# A nanobody against a Streptomyces restriction endonuclease

The target is a Streptomyces restriction endonuclease, or possibly one domain of it: MNQRKEWEKYQDKVAEILSEFGFATEVEEVIEGARGRHEVDVTARIRYAGIDQLWIVECKKWKRPVPKERVLAFASIIDDVGADRGLIFAEGGFQAGAVRASRNSSITLTNLTDFVSNSENELSTIKVSGLVRRIAELENKFHAIWDLNLTERNRVHSRYVGPESFGLKEPIAVGACLSTLKDSLEAASFNRWPVPYRPLDQAEDYSNGLIDVKNWDGLLFVAEKTLETCDRIYDHMVGHGDSDIRWQDLQPPELTDLLAAIRNMRSH

The starting nanobody is: QVQLQESGGGLVQAGGSLRLSCAASGSIYTPKIMGWYRQAPGKQREFVAISLTGLTVEAGSVKGRFTISRDNAKNTVYLQMNSLEPEDTAVYYCNVQVGVLEYWGQGTQVTVSA

The predicted pose of the binder on its target:
Amino acid sequence: MNQRKEWEKYQDKVAEILSEFGFATEVEEVIEGARGRHEVDVTARIRYAGIDQLWIVECKKWKRPVPKERVLAFASIIDDVGADRGLIFAEGGFQAGAVRASRNSSITLTNLTDFVSNSENELSTIKVSGLVRRIAELENKFHAIWDLNLTERNRVHSRYVGPESFGLKEPIAVGACLSTLKDSLEAASFNRWPVPYRPLDQAEDYSNGLIDVKNWDGLLFVAEKTLETCDRIYDHMVGHGDSDIRWQDLQPPELTDLLAAIRNMRSH
Amino acid sequence: QVQLQESGGGLVQAGGSLRLSCAASGSIYTPKIMGWYRQAPGKQREFVAISLTGLTVEAGSVKGRFTISRDNAKNTVYLQMNSLEPEDTAVYYCNVQVGVLEYWGQGTQVTVSA
């Protein structure tokens, strides 16, 4: 991959991480300023506390440190377009003069790894909130089945509990799994460990089916893979395609193998 | 800034062994999740092995033959592949999570001849 393609990927990653904070981002946007038009590598917009904010971002994948004149030029663009903050992401670092030029200014000098590291707690909180929102959206999607006409509702229901090939025997299995996951994400955000995880095939066995998850790595892993599975279950339920699919075919293999491994350790 | 360098692939006879390495550079903290996936010609990418804090998981099709391990001091994940079979022929990809960001390696070719 050539250097231009890697630079474009770097810009996309910067925009992606800013969007995790709730910004609406654009790549290579042209902004009208008071003195001219400017193409910025990434723009990030957010309404916070009722106030619209604009951040503009320069991405430098240079191997050499960014010099002072680049920081000063960027400061001029910030002023011209009325941005609230400017960020320069540079993998080659910054010359001492550039660092001094950024002091007590609206410019932050950083790189992708340092930015993520300096905001790890905030990003974790946002990630948990995002997962809880996805759970609520899935709960709403499953509940909306009851708004369907009787014929369609019966069709969707039969695909859930349904034909021998799908195999989820408990109509509450997804709901129980999601409810337990939501409670566990909340408890973990207050640093309460371990937290329970309820596999889809253990909906009936509330006391024997729970798995203790001891840390964020495990919880985020099972949460993400569980939500993927539930999305696929929903799509199967409302779809008109092949009814020969079993729910286990919709679960990512990583999750299936993890659950099997945990069950083996409990037996020994 | 995170760069993944995979190595250790190549051509090997059935029954042989290879050790894949994936070094994550440019990170100031240890990746929480590291793993290996593979893609055979004409097939979808599939899970091979993953290392979480305090737990490793290998896919059922390679369990007992492949072992994932990591060196946190070097931010490097390894895949020890023993008793290789022609069906293991694929491009093997490193996957690393640093904070909320996910990174994929460029892939390393493993070819197992009969």

The site is a largely helical surface that includes target residues 13–23, 116–127, 215–221 and 253–265, with acidic side chains scattered among hydrophobic ones. All structures and binding effects described here are inferred by computation, not observed.

Residues are numbered sequentially along each chain, without an antibody numbering scheme. Every substitution is in the nanobody, mostly in or beside its three binding loops, CDR1 to CDR3. Each variant is made from, and compared with, the best design so far, called the baseline. The first baseline is the starting nanobody, which cannot be placed reliably on the target.

## CDR3 and its neighboring loops

Leu101→Gln, in CDR3, ranks lower than the baseline. Neither design has a dependable pose, so contacts cannot explain the difference.

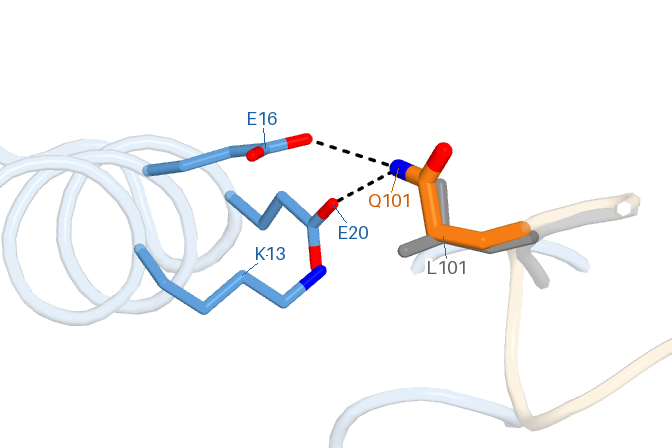
Leu101→Gln near target Lys13, Glu16 and Glu20, with the old side chain gray, the new one orange and the target's residues blue. The close-ups each come from a single predicted structure, whose polar contacts are dashed; the text counts only contacts that most of the models share.

With Leu55→Ile in CDR2 and Gly99→Phe in CDR3, the variant is expected to be a much stronger binder. A defined pose appears. Ile55 nestles against target Leu258, Ala261, Ile262 and Met265, while Phe99 covers target Val116, Leu123, Ser124 and Leu220. Burying two hydrophobic patches plausibly anchors the nanobody, though the credit cannot be divided. This pair becomes the baseline.

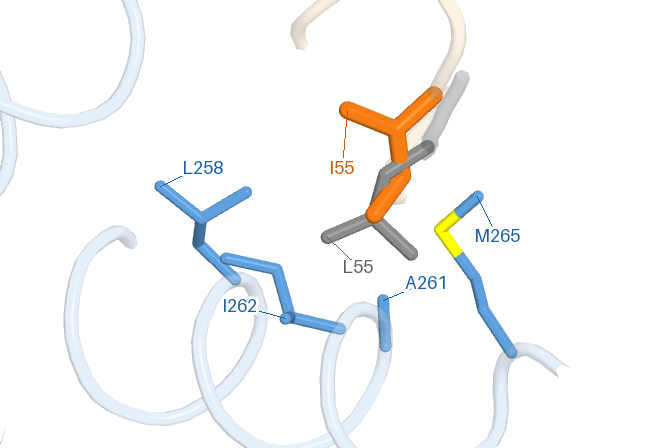
Leu55→Ile beside target Leu258, Ala261, Ile262 and Met265.

Ser27→His in CDR1, together with Phe99→Met and Leu101→Ile, is inferior by the score. Ser27 hydrogen-bonds to the backbone of target Glu91, whereas histidine only grazes target Thr113. Met99 meets target Val116 and Glu120 but leaves the two leucines, and the salt bridge from nanobody Lys32 to Glu120 disappears. Ile101 keeps leucine's partners, target Ile17, Leu112 and Val116, so the other changes seem likelier causes.

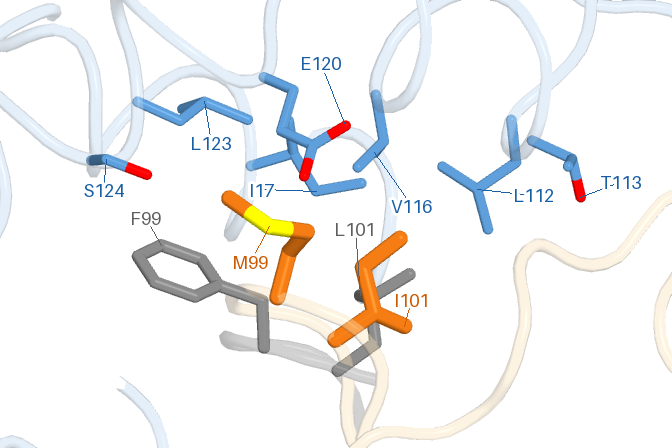
Phe99→Met and Leu101→Ile among target Ile17, Leu112, Val116, Glu120 and Leu123.

The combination of Ser27→His and Phe99→Tyr ranks far lower. His27 trades the Glu91 bond for a backbone hydrogen bond to target Thr113. Tyr99 hydrogen-bonds to target Glu120 but abandons phenylalanine's hydrophobic patch, and nanobody Thr53 loses a backbone bond to target Asp217. The new polar contacts apparently fail to compensate.

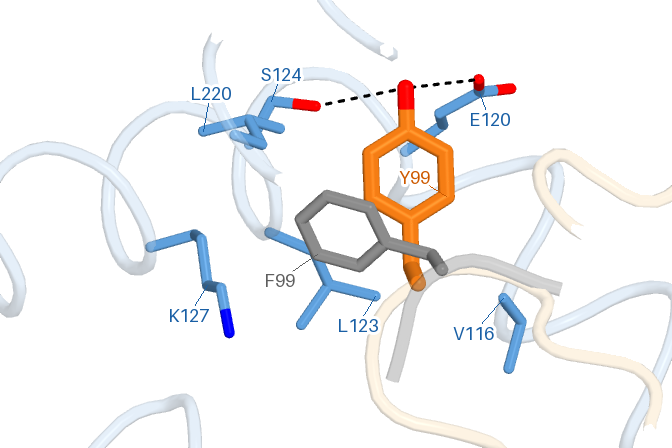
Phe99→Tyr near target Val116, Glu120, Leu123 and Leu220.

Phe99→Gly with Leu101→Ser is expected to give a much weaker binder. The pose becomes uncertain, probably because CDR3 loses both the ring on target Leu123 and Leu220 and the leucine on target Ile17, Leu112 and Val116.

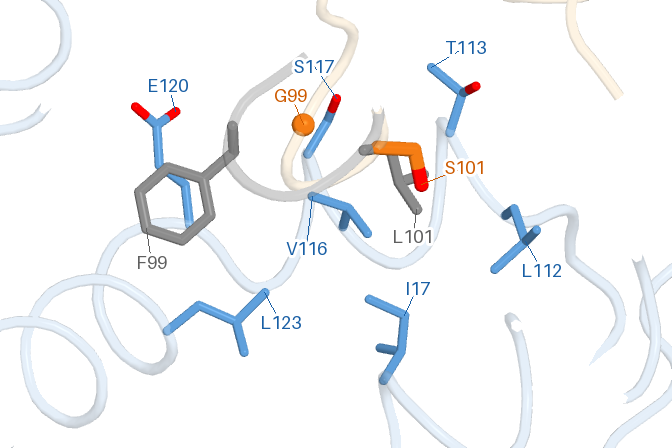
Phe99→Gly and Leu101→Ser, overlaid on the baseline pose near target Ile17, Leu112, Val116 and Leu123.

## Contacts across the three loops

A variant carrying Ser27→Thr, Val57→Phe and Val100→Phe ranks higher. In CDR2, Phe57 retains valine's contacts with target Asp257 and Leu258 and adds Phe221 and Glu254. In CDR3, Val100 only brushes target Ile17, but Phe100 lies against target Leu123, Ser124, Lys127 and Leu220. The pose shifts, leaving Thr27 without a steady partner. The larger surface buried by the rings is a likely explanation, although no substitution is isolated. All three enter the baseline.

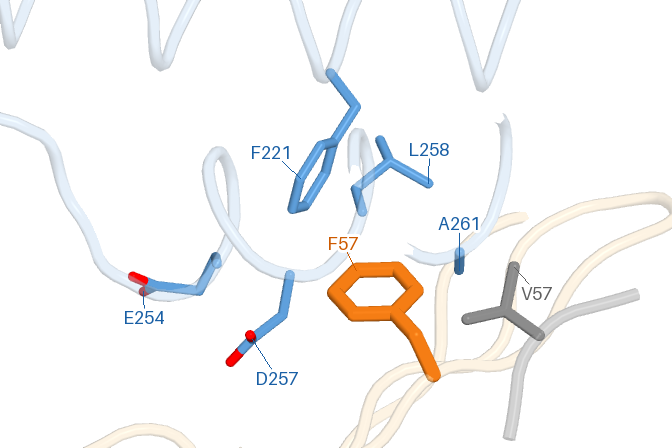
Val57→Phe beside target Phe221, Glu254, Asp257 and Leu258.

Thr56→Phe in CDR2, with Phe100→Gln and Tyr103→Glu in CDR3, is far inferior by the score. No reliable pose remains. In the baseline, Thr56 hardly reaches target Ala261 and Tyr103 has no steady contact, so replacing the well-seated Phe100 with a polar amide is the leading suspect. An added negative charge may also suit this acidic surface poorly.

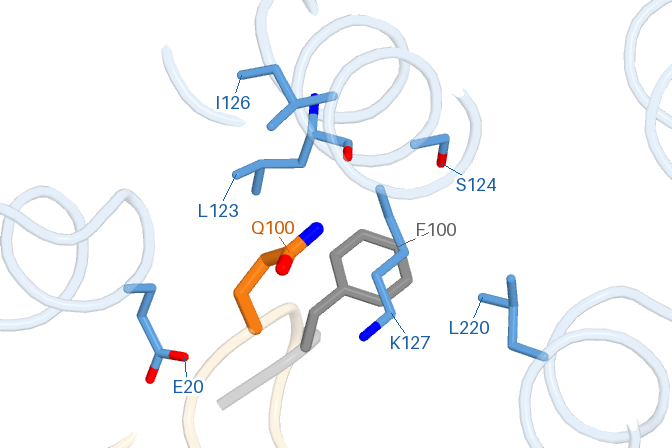
Phe100→Gln, overlaid on the baseline pose near target Leu123, Ile126, Lys127 and Leu220.

Thr27→Ser and Tyr29→Phe in CDR1, combined with Ile55→Leu, rank lower. The pose moves. Ser27 skims target Thr113, and Phe29 rests on target Thr113 and Ser117, where tyrosine only grazed Val116. Leu55 touches the same four residues as isoleucine. These contacts do not explain the decline.

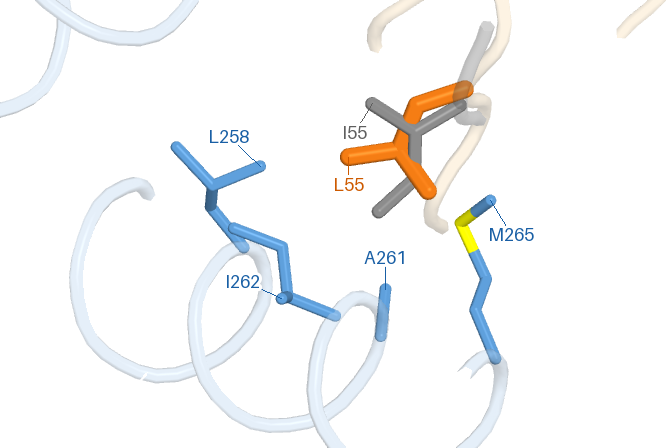
Ile55→Leu beside target Leu258, Ala261, Ile262 and Met265.

Gly26→Phe and Tyr29→Ile, both in CDR1, yield a variant expected to be a stronger binder. Previously these positions contribute almost no contact. In the shifted pose, Phe26 leans on target Glu20, and Ile29 contacts target Glu20 and Phe21 while bonding to Glu20 through its backbone. Nanobody Thr27 also gains hydrogen bonds to Glu20, and Ile28 meets target Glu16. The pair seems to seat the whole loop against this helix, and both are carried forward.

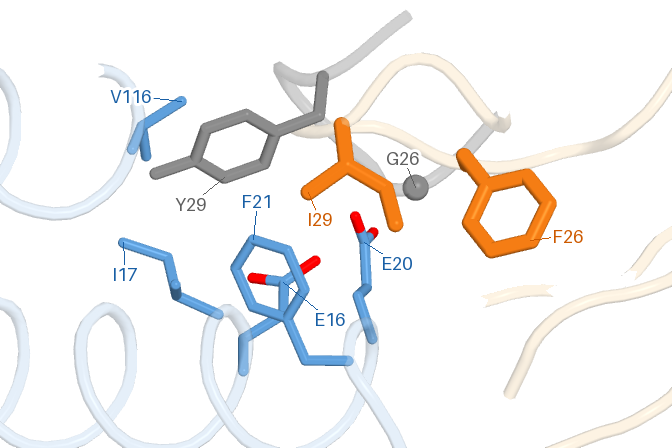
Tyr29→Ile and Gly26→Phe near target Glu16, Ile17, Glu20 and Phe21.

## Around target Asp217 and Phe221

With Leu52→Val and Phe57→Ile in CDR2, plus Phe99→Lys, the design ranks far lower. Its placement is no longer trustworthy. Leu52 and Phe57 both cover target Phe221 and Leu258 in the baseline, and smaller side chains may leave gaps. Lysine also puts a charge where Phe99 now meets target Phe21, Glu120, Leu123 and Lys127.

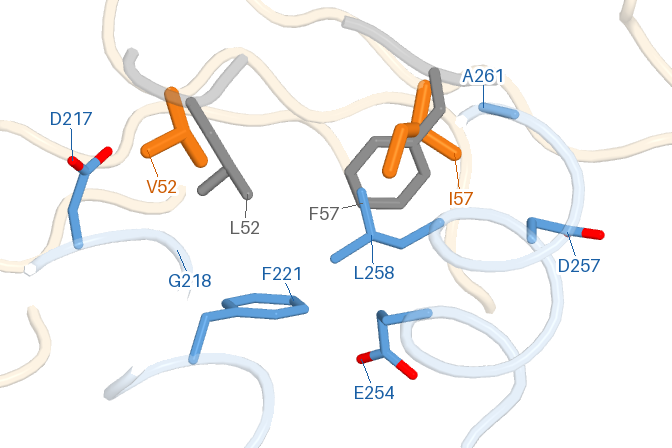
Phe57→Ile and Leu52→Val, overlaid on the baseline pose near target Phe221, Glu254, Asp257 and Leu258.

Lys32→Phe in CDR1 with Leu52→Phe is expected to be a much weaker binder. Phe32 touches target Asn215, Asp217 and Gly218 but cannot form lysine's salt bridge to target Glu120. Phe52 gains no partners beyond leucine's. Nanobody Thr53 loses both hydrogen bonds to Asp217, although Phe99 gains a backbone bond there. The extra bulk appears to be a poor exchange for these polar links.

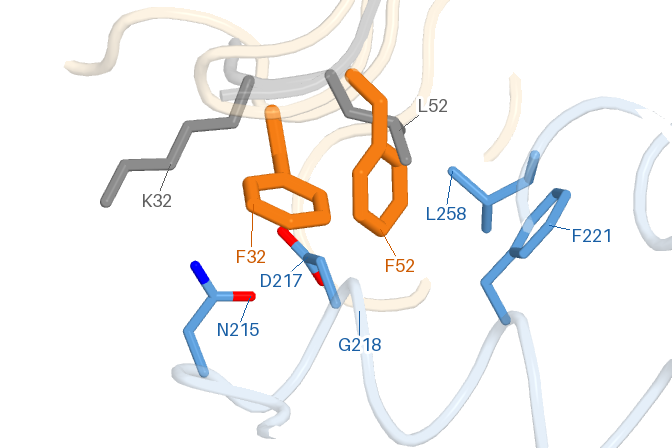
Leu52→Phe and Lys32→Phe near target Asn215, Asp217, Gly218, Phe221 and Leu258.

## CDR1 and the N-terminal helix of the target

Thr27→Val with Ile29→Tyr is far inferior by the score. Valine resembles threonine in shape but lacks the hydroxyl that bonds to target Glu16 and Glu20, and it finds no steady contact. Tyr29 leaves target Glu20 and Phe21 for Thr113. As the pose shifts, nanobody Phe26 and Ile28 also lose contacts with the helix, suggesting that the loop's residues hold one another in place.

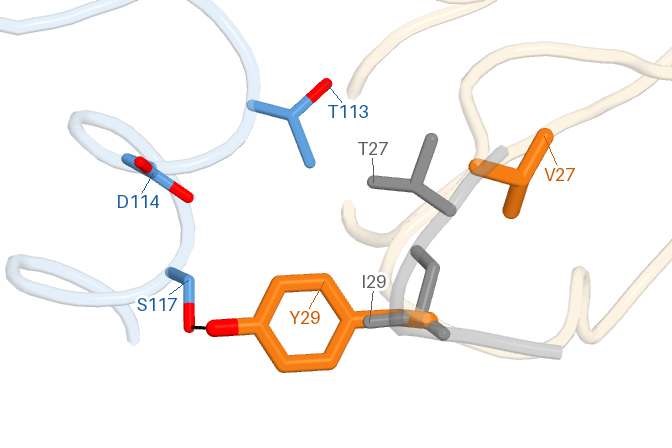
Ile29→Tyr and Thr27→Val, with target Thr113, Asp114 and Ser117.

Phe26→Tyr alone ranks lower. The ring no longer rests on target Glu20, the pose changes, and nanobody Thr27 loses its hydrogen bonds to target Glu16 and Glu20. One added hydroxyl thus appears enough to unseat CDR1, though the contacts do not show why.

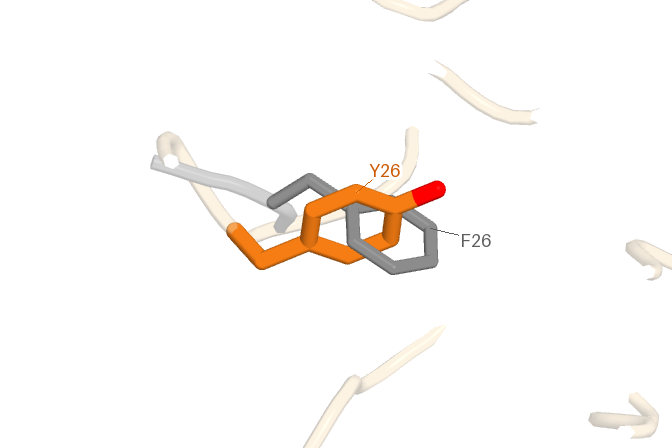
Phe26→Tyr, with no target residue close enough to be drawn.

Ile29→Arg, alongside Thr53→Asn and Ala59→Tyr in CDR2, is expected to make a much weaker binder. The complex cannot be modelled with confidence. Arginine might seem suited to target Glu20, but it replaces a compact hydrophobic contact with Phe21. Asn53 may disturb threonine's bonds to target Asp217, and Tyr59 adds bulk where alanine just reaches target Asp257. Any of these could contribute.

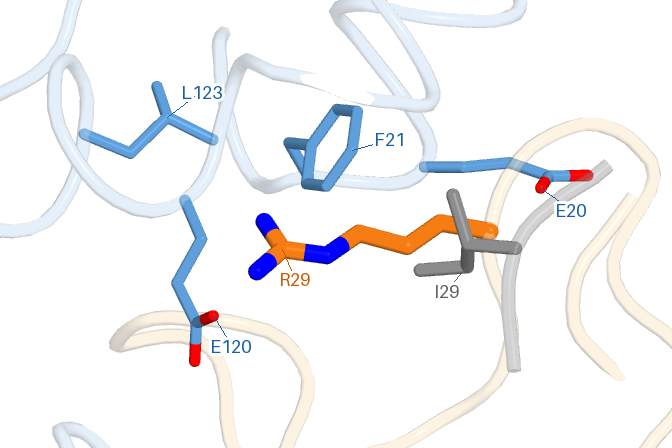
Ile29→Arg, overlaid on the baseline pose near target Glu20, Phe21, Glu120 and Leu123.

## The CDR2 face and the CDR3 tip

Ile50→Arg and Leu52→Asn, both in CDR2, rank far lower. Again the pose is unresolved. In the baseline both side chains lie against target Phe221, with Ile50 also touching Glu254 and Leu52 touching Leu258. Burying polar groups on this aromatic surface probably costs more than an arginine could recover from Glu254.

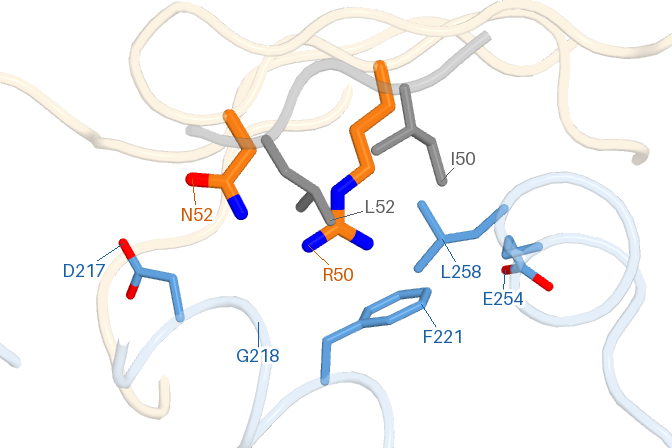
Leu52→Asn and Ile50→Arg near target Asp217, Phe221, Glu254 and Leu258.

Leu101→Ala alone is superior by the score. In the baseline pose, leucine contacts only target Gly22, and alanine lightly touches target residues 20–22. Neighboring Phe100 gains a backbone-to-backbone hydrogen bond with target Phe21 and a contact with Gly22, while framework Val2 reaches target Glu20. Nanobody Ile28 and Ile29 give up backbone bonds to Glu20, but the smaller side chain seems to let CDR3 settle closer. The substitution is kept.

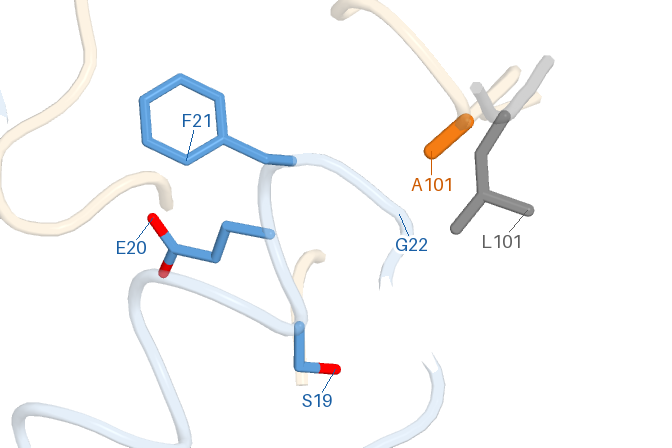
Leu101→Ala beside target Ser19, Glu20, Phe21 and Gly22.

## The resulting complex

The best design overall ranks far higher than the start and has a confidently predicted interface: QVQLQESGGGLVQAGGSLRLSCAASFTIITPKIMGWYRQAPGKQREFVAISLTGITFEAGSVKGRFTISRDNAKNTVYLQMNSLEPEDTAVYYCNVQVFFAEYWGQGTQVTVSA

It carries Gly26→Phe, Ser27→Thr, Tyr29→Ile, Leu55→Ile, Val57→Phe, Gly99→Phe, Val100→Phe and Leu101→Ala.

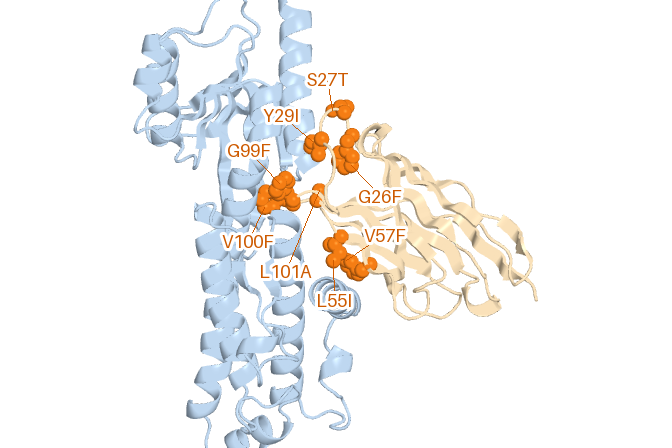
The whole final complex, with the target pale blue, the nanobody pale orange and side chains that differ from the start as orange spheres.

## What this target wants from a binder

The predictions favor two hydrophobic anchors. In CDR2, aliphatic Ile50, Leu52 and Ile55 join aromatic Phe57 to cover target Phe221 and the helix bearing Leu258. In CDR3, Phe99 and Phe100 gather around target Phe21, Leu123 and Lys127, with Phe100 extending to Phe23, Ile46, Tyr48 and Ile126. In this pose, a small alanine is preferred at nanobody position 101.

Specific polar links accompany these anchors: nanobody Lys32 to target Glu120, Thr53 to target Asp217, and Thr27 to target Glu20, supported by Phe26 and Ile29.

The predictions disfavor polar or charged replacements in the anchors, tyrosine at nanobody position 26, and bulk that displaces those polar links. Most of these preferences come from combined substitutions, so they describe groups of residues more securely than single positions.